# Mutating a nanobody against a DUF1840 protein

The target is a DUF1840 domain-containing protein from Burkholderiaceae.

Target sequence: MIHQFQTKNAAPVIMLDDLTHRIFNAIGRPFENQGIFLPEQIPGYIERLQAAINAEQNSATSSSASDDDDQSAGLSPLGRRAYPFLELLRRAQESQEPVIWGT

Starting nanobody, numbered sequentially along its chain: EVQLVESGGGLVQPGGSLTLSCAASGFTGRILMEAWYRQAPGKKRELVAGIYNSDRIYYMDSVKGRFTISRDNAKNSVYLQMNSLRAEDTAVYYCATYYFSGMLLQAVWGQGTLVTVSS

A model of the two together, with the target as the first chain:
């Protein structure tokens, strides 16, 4: 199953069910097939998602490497898969627009 | 079309309680969320509490344990019970409803009701 997330003036982000549930667990929000993030909630979601990405990356980088590639190559598996969604949240925050899904 | 009317604001002393009501009429879509916002003079409007169509509830940190949002679908009304009021809760309180009209997200707002917490 796929889910489409959108905000005004940005390309939608499409994610598979497993990634979606991982992201919602990371931000502390139970997933529902339809919903809305209000602009006031989005900064907290960005912070929690980034923290989860950083925590996974720190666990994965104990062998030290991967600083010669672009930013996506240095990210954890969650960070790589979630990057488009994190960008969607950041654009919605900048525009003070909600994020919606399940229309 | 959809209209929201707040009531229940007033003057109350610190530690007191008020119940705000938000009555809806003209409803024409799928509700996603009903929310209470507040805005103090010279400050940014902030989201106080929300209740989703799934009955999940959100509170801002400074009101958790003091405020309770509830909904009565038979009366098309949303309530905010405010207990242990503090001076910093002084603001105009607005209810808002987010809903889909077709595929478009819409927001409708009430006119606001003033809450003053002062001794």

All structures and binding changes described here are computed predictions, not measurements.

## Leu32→Gln

In the binder's CDR1, Leu32 rests against target Gln34 and Ile36. Which way does Leu32→Gln shift predicted affinity?

Downward, so the starting nanobody remains the incumbent, the best design so far. The mutant has no reliable modelled pose. A polar amide probably makes a poor partner for the hydrophobic Ile36.

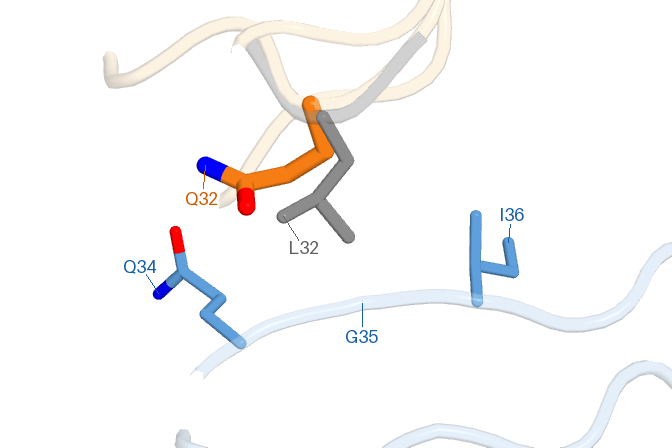
Leu32→Gln overlaid on the incumbent's pose, with the old side chain gray, the new one orange, and target Gln34, Gly35 and Ile36 blue. In every panel, a dashed line is a polar contact in that particular model; the description keeps to bonds found in a majority of the models.

## Arg30→Asp

Arg30, also in CDR1, hydrogen-bonds to the backbone of target Thr103. Is Arg30→Asp tolerated without loss of affinity?

No, predicted affinity falls sharply, and the binder's placement becomes uncertain. Short, negative aspartate likely cannot replace arginine's long reach and hydrogen-bond donors.

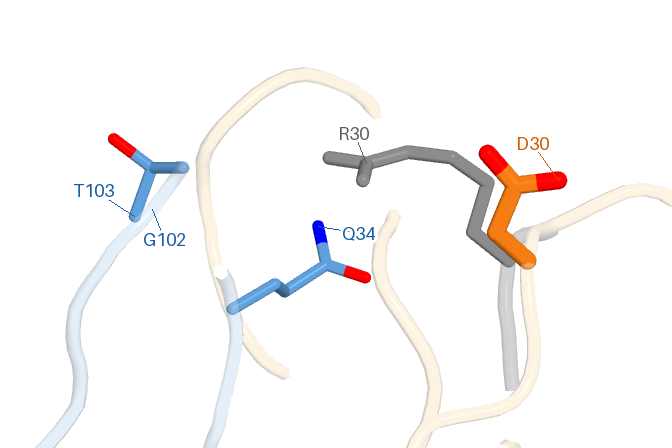
Arg30→Asp overlaid on the incumbent's pose, beside target Gln34, Gly102 and Thr103.

## Tyr58→His

Tyr58 in CDR2 only grazes target Gln41. What does Tyr58→His do to affinity?

Nothing meaningful; predicted affinity holds steady, and the incumbent keeps tyrosine. Histidine brushes Gln41 just as lightly, suggesting that neither ring contributes much.

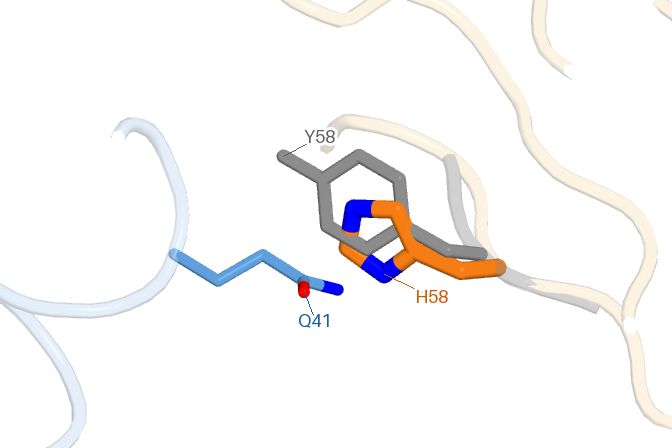
Tyr58→His beside target Gln41.

## Tyr98→Gly

Tyr98 in CDR3 lies against target Ile36 and Leu38. Does Tyr98→Gly make a weaker binder?

Yes, it is predicted to be far weaker, with no convincing bound arrangement. Removing the side chain presumably leaves these two hydrophobic residues poorly covered, and glycine may also loosen the binder's backbone.

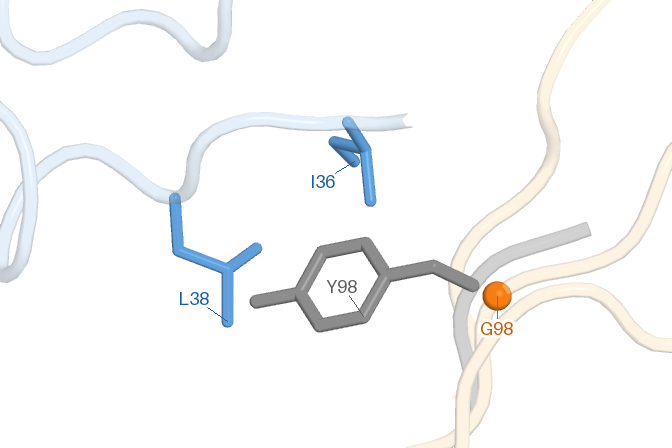
Tyr98→Gly overlaid on the incumbent's pose, beside target Ile36 and Leu38.

## Asn53→Asp

Asn53 in CDR2 hydrogen-bonds to target Gln34. In which direction does Asn53→Asp move affinity?

Steeply downward in the prediction, which yields no dependable pose. Aspartate is about the same size as asparagine, so the likely problems are the lost hydrogen-bond donor and a new negative charge near target Glu32.

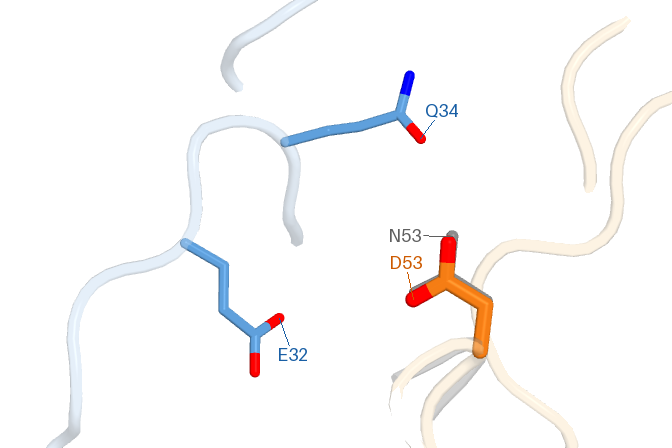
Asn53→Asp overlaid on the incumbent's pose, beside target Glu32 and Gln34.

## Phe100→Gln

The binder's Phe100, in CDR3, nestles against target Gln34, Ile100 and Thr103. Can the binder accept Phe100→Gln without losing affinity?

No, it is expected to lose affinity, and its new contacts cannot be assigned with confidence. A flexible polar chain probably covers the target's Ile100 less well than a flat nonpolar ring does.

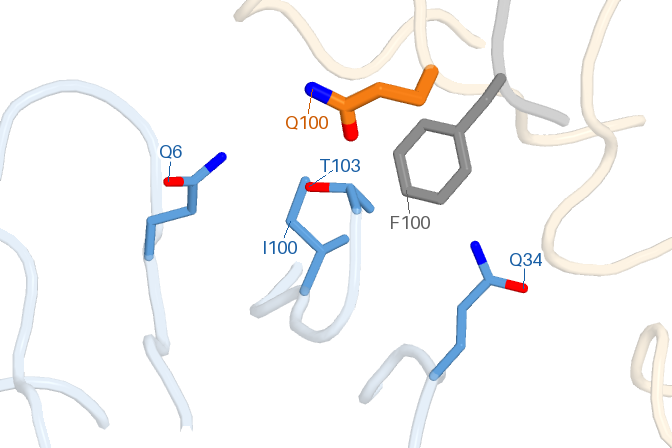
Phe100→Gln with target Gln6, Gln34, Ile100 and Thr103.

## Met33→Leu

Met33 in CDR1 sits against target Ile36 and Leu38. What does Met33→Leu do to predicted affinity?

It raises it, and this mutant becomes the incumbent. Leucine touches the same two residues, so the contacts alone do not explain the gain. Its less flexible side chain may give up less freedom on binding.

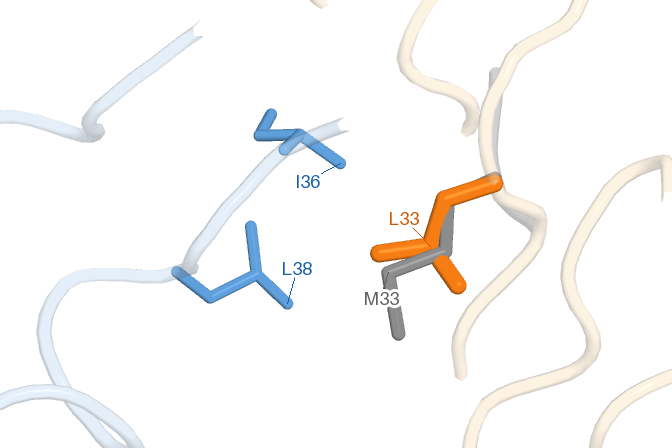
Met33→Leu with target Ile36 and Leu38.

## Leu32→Phe

With Leu33 in place, the binder's Leu32 still meets target Gln34 and Ile36. Does Leu32→Phe weaken binding?

Yes, modelled binding is weaker. The pose shifts, and phenylalanine keeps Gln34 but trades Ile36 for target Ile100, Trp101 and Thr103. Binder Tyr52 gains contact with target Gln34 and Gly35, and binder Ser54 gains a hydrogen bond to Gln34. However, binder Leu33 loses target Leu38, and framework Leu47 loses target Glu40 and Gln41. The bulky ring seems to displace packing that matters more than the contacts it adds.

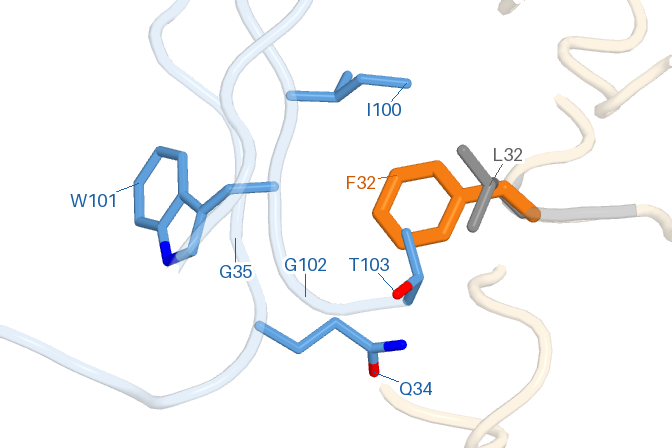
Leu32→Phe with the incumbent overlaid on the mutant's pose, beside target Gln34, Gly35, Ile100, Trp101, Gly102 and Thr103.

## Arg30→Asp alongside Leu33

In this incumbent, Arg30 only skims target Gln34 and Thr103. Which way does Arg30→Asp shift affinity now?

Downward; a large drop is again predicted, with no trustworthy pose. Such light contacts do not explain so large a loss. Charge reversal may contribute, since Thr103 ends the target chain and could present a negative carboxylate.

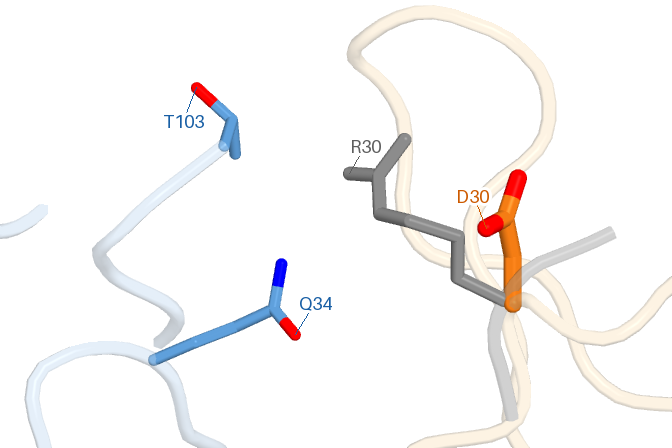
Arg30→Asp overlaid on the incumbent's pose, beside target Gln34 and Thr103.

## Phe100→Tyr

Binder Phe100 still contacts target Gln34, Ile100 and Thr103. Is Phe100→Tyr, which adds a hydroxyl to the ring, tolerated?

No, computed affinity drops heavily, and the bound arrangement is unclear. The site may offer the hydroxyl neither room nor a hydrogen-bond partner, so being aromatic appears not to be enough.

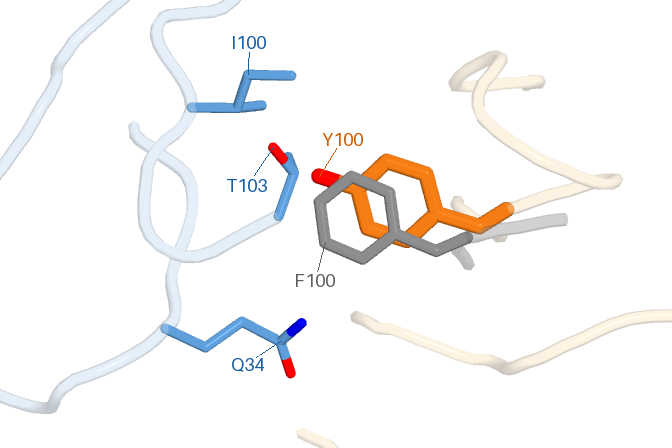
Phe100→Tyr with target Gln34, Ile100 and Thr103.

## Tyr98→Ile

The ring of binder Tyr98 covers target Ile36 and Leu38. What does Tyr98→Ile do to predicted affinity?

It lowers it greatly, leaving no well-defined pose. Since hydrophobic isoleucine and tiny glycine both fare badly, this position probably depends on tyrosine's reach and broad face.

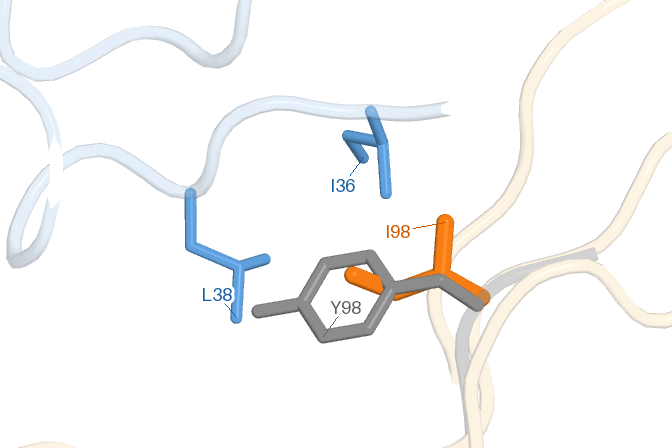
Tyr98→Ile with target Ile36 and Leu38.

## Leu32→Ile

Binder Leu32 leans on target Gln34 and Ile36. Does Leu32→Ile, which moves the side chain's branch point, make a weaker binder?

No, a stronger one is predicted, and the new incumbent carries both Ile32 and Leu33. Isoleucine keeps both contacts and adds target Gly35, although binder Phe100 loses its packing against Gln34. It likely fits the target's strand more snugly, without glutamine's polarity or phenylalanine's bulk.

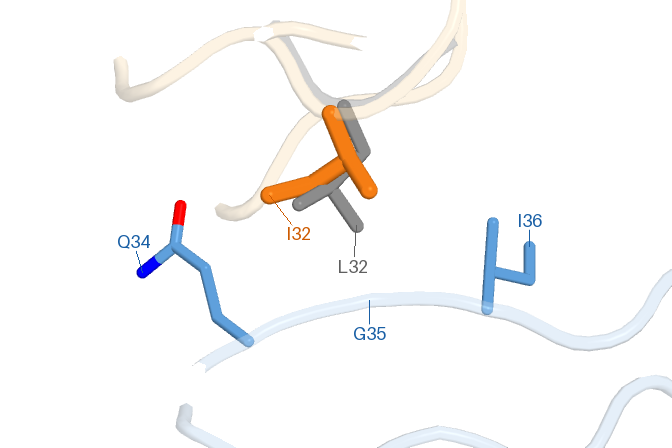
Leu32→Ile with target Gln34, Gly35 and Ile36.

## Phe100→Ile

Binder Phe100 now rests on target Ile100 and Thr103. In which direction does Phe100→Ile shift affinity?

Downward; affinity is expected to drop. The new side chain makes only glancing contact with those two residues. It is nonpolar, but apparently too short to fill the ring's place.

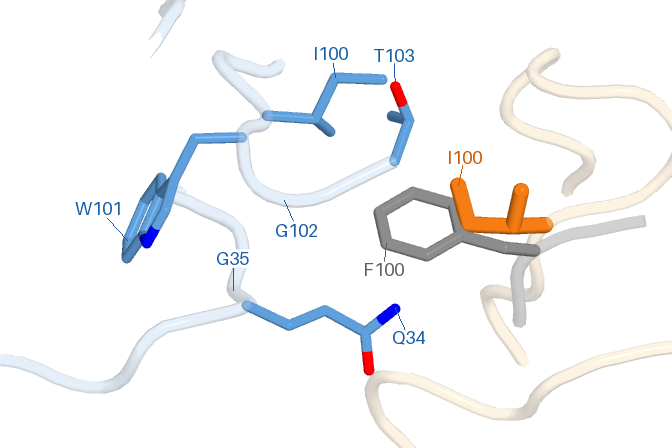
Phe100→Ile with target Gln34, Gly35, Ile100, Trp101, Gly102 and Thr103.

## Phe100→Tyr alongside Ile32/Leu33

The incumbent's Phe100 touches target Ile100 and Thr103 but no longer presses on Gln34. Is Phe100→Tyr tolerated in this setting?

No, the predicted loss is again large, and the mutant cannot be placed reliably. The same result in two backgrounds supports the inference that the hydroxyl itself fits poorly.

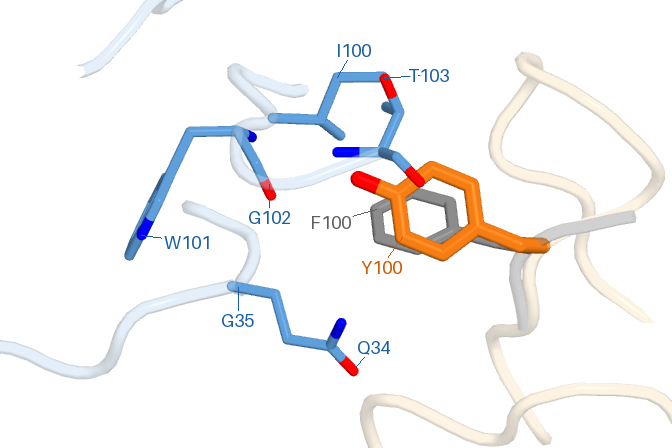
Phe100→Tyr overlaid on the incumbent's pose, beside target Gln34, Gly35, Ile100, Trp101, Gly102 and Thr103.

## Arg30→Tyr

In the current incumbent, Arg30 hydrogen-bonds to the backbone of target Thr103. What does Arg30→Tyr do to modelled affinity?

It lowers it sharply. The binder adopts a different pose, in which tyrosine has no consistent contact with the target. A neutral ring is costly, as aspartate is, which suggests a need for arginine's particular combination of reach, donors and positive charge.

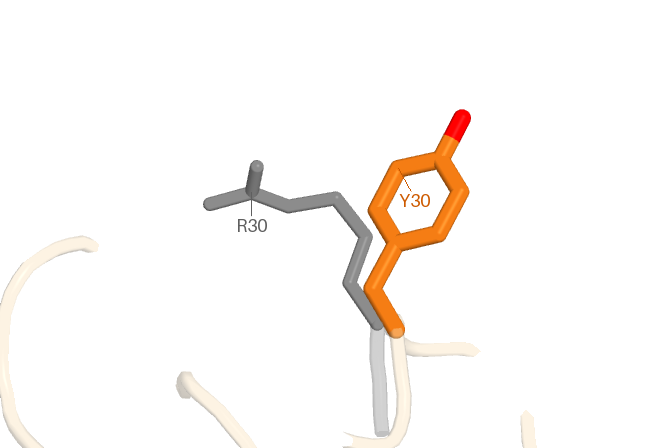
Arg30→Tyr with the incumbent overlaid on the mutant's pose.

## Asn53→Ser

Binder Asn53 still hydrogen-bonds to target Gln34. Does Asn53→Ser weaken binding?

No, predicted binding is stronger, and this mutant becomes the incumbent. Serine keeps the bond to Gln34, and binder Arg30 gains one to the same residue. Unlike aspartate, serine is neutral and can donate a hydrogen bond, and its small size may give Gln34 room to engage both partners.

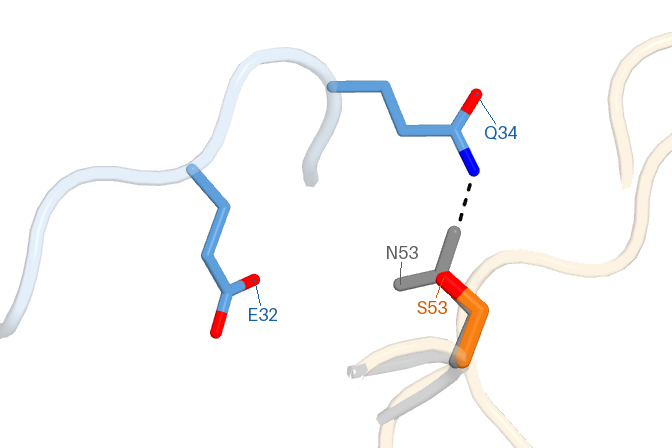
Asn53→Ser with target Glu32 and Gln34.

## Leu32→Ile/Met33→Leu/Asn53→Ser

The best design of the series carries these three mutations. It is predicted to bind far better than the starting nanobody, and its interface is modelled with confidence.

Final sequence: EVQLVESGGGLVQPGGSLTLSCAASGFTGRIILEAWYRQAPGKKRELVAGIYSSDRIYYMDSVKGRFTISRDNAKNSVYLQMNSLRAEDTAVYYCATYYFSGMLLQAVWGQGTLVTVSS

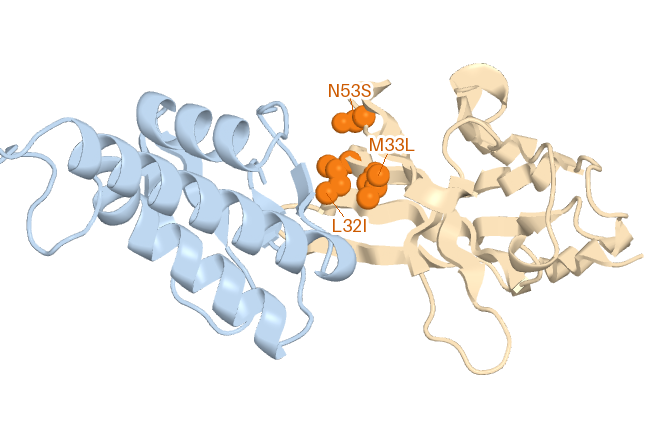
The whole final complex, with the target pale blue, the binder pale orange, and the side chains from Leu32→Ile/Met33→Leu/Asn53→Ser as orange spheres.

## What this target wants from a binder

The predictions favor closely fitted hydrophobic side chains over target Ile36, Leu38 and Ile100. In CDR1, that means medium-sized aliphatic residues, Ile32 and Leu33. In CDR3, it means the rings of Tyr98 and Phe100.

Around this patch, the predictions favor hydrogen-bond donors. Binder Arg30 reaches target Gln34 and the backbone of Gly102 and Thr103, while the binder's small, neutral Ser53 also engages Gln34.

Other modelled contacts come from residues never mutated here, so their preferences are untested. Binder Leu47 lies against target Leu38, Glu40 and Gln41, and binder Leu105 against target Ile36, Pro98 and Ile100. In CDR2, Tyr52 hydrogen-bonds to target Gln41, while Ser54 and Arg56 hold target Glu32 through a hydrogen bond and a salt bridge, respectively.

The predictions argue against replacing the binder's Arg30, putting a polar or bulky residue at position 32, introducing negative charge at 53, removing the ring at 98 or 100, or adding a hydroxyl to Phe100. Chemical similarity alone is a poor guide: Leu32→Ile raises predicted affinity, whereas the similarly modest Phe100→Tyr and Asn53→Asp lower it greatly.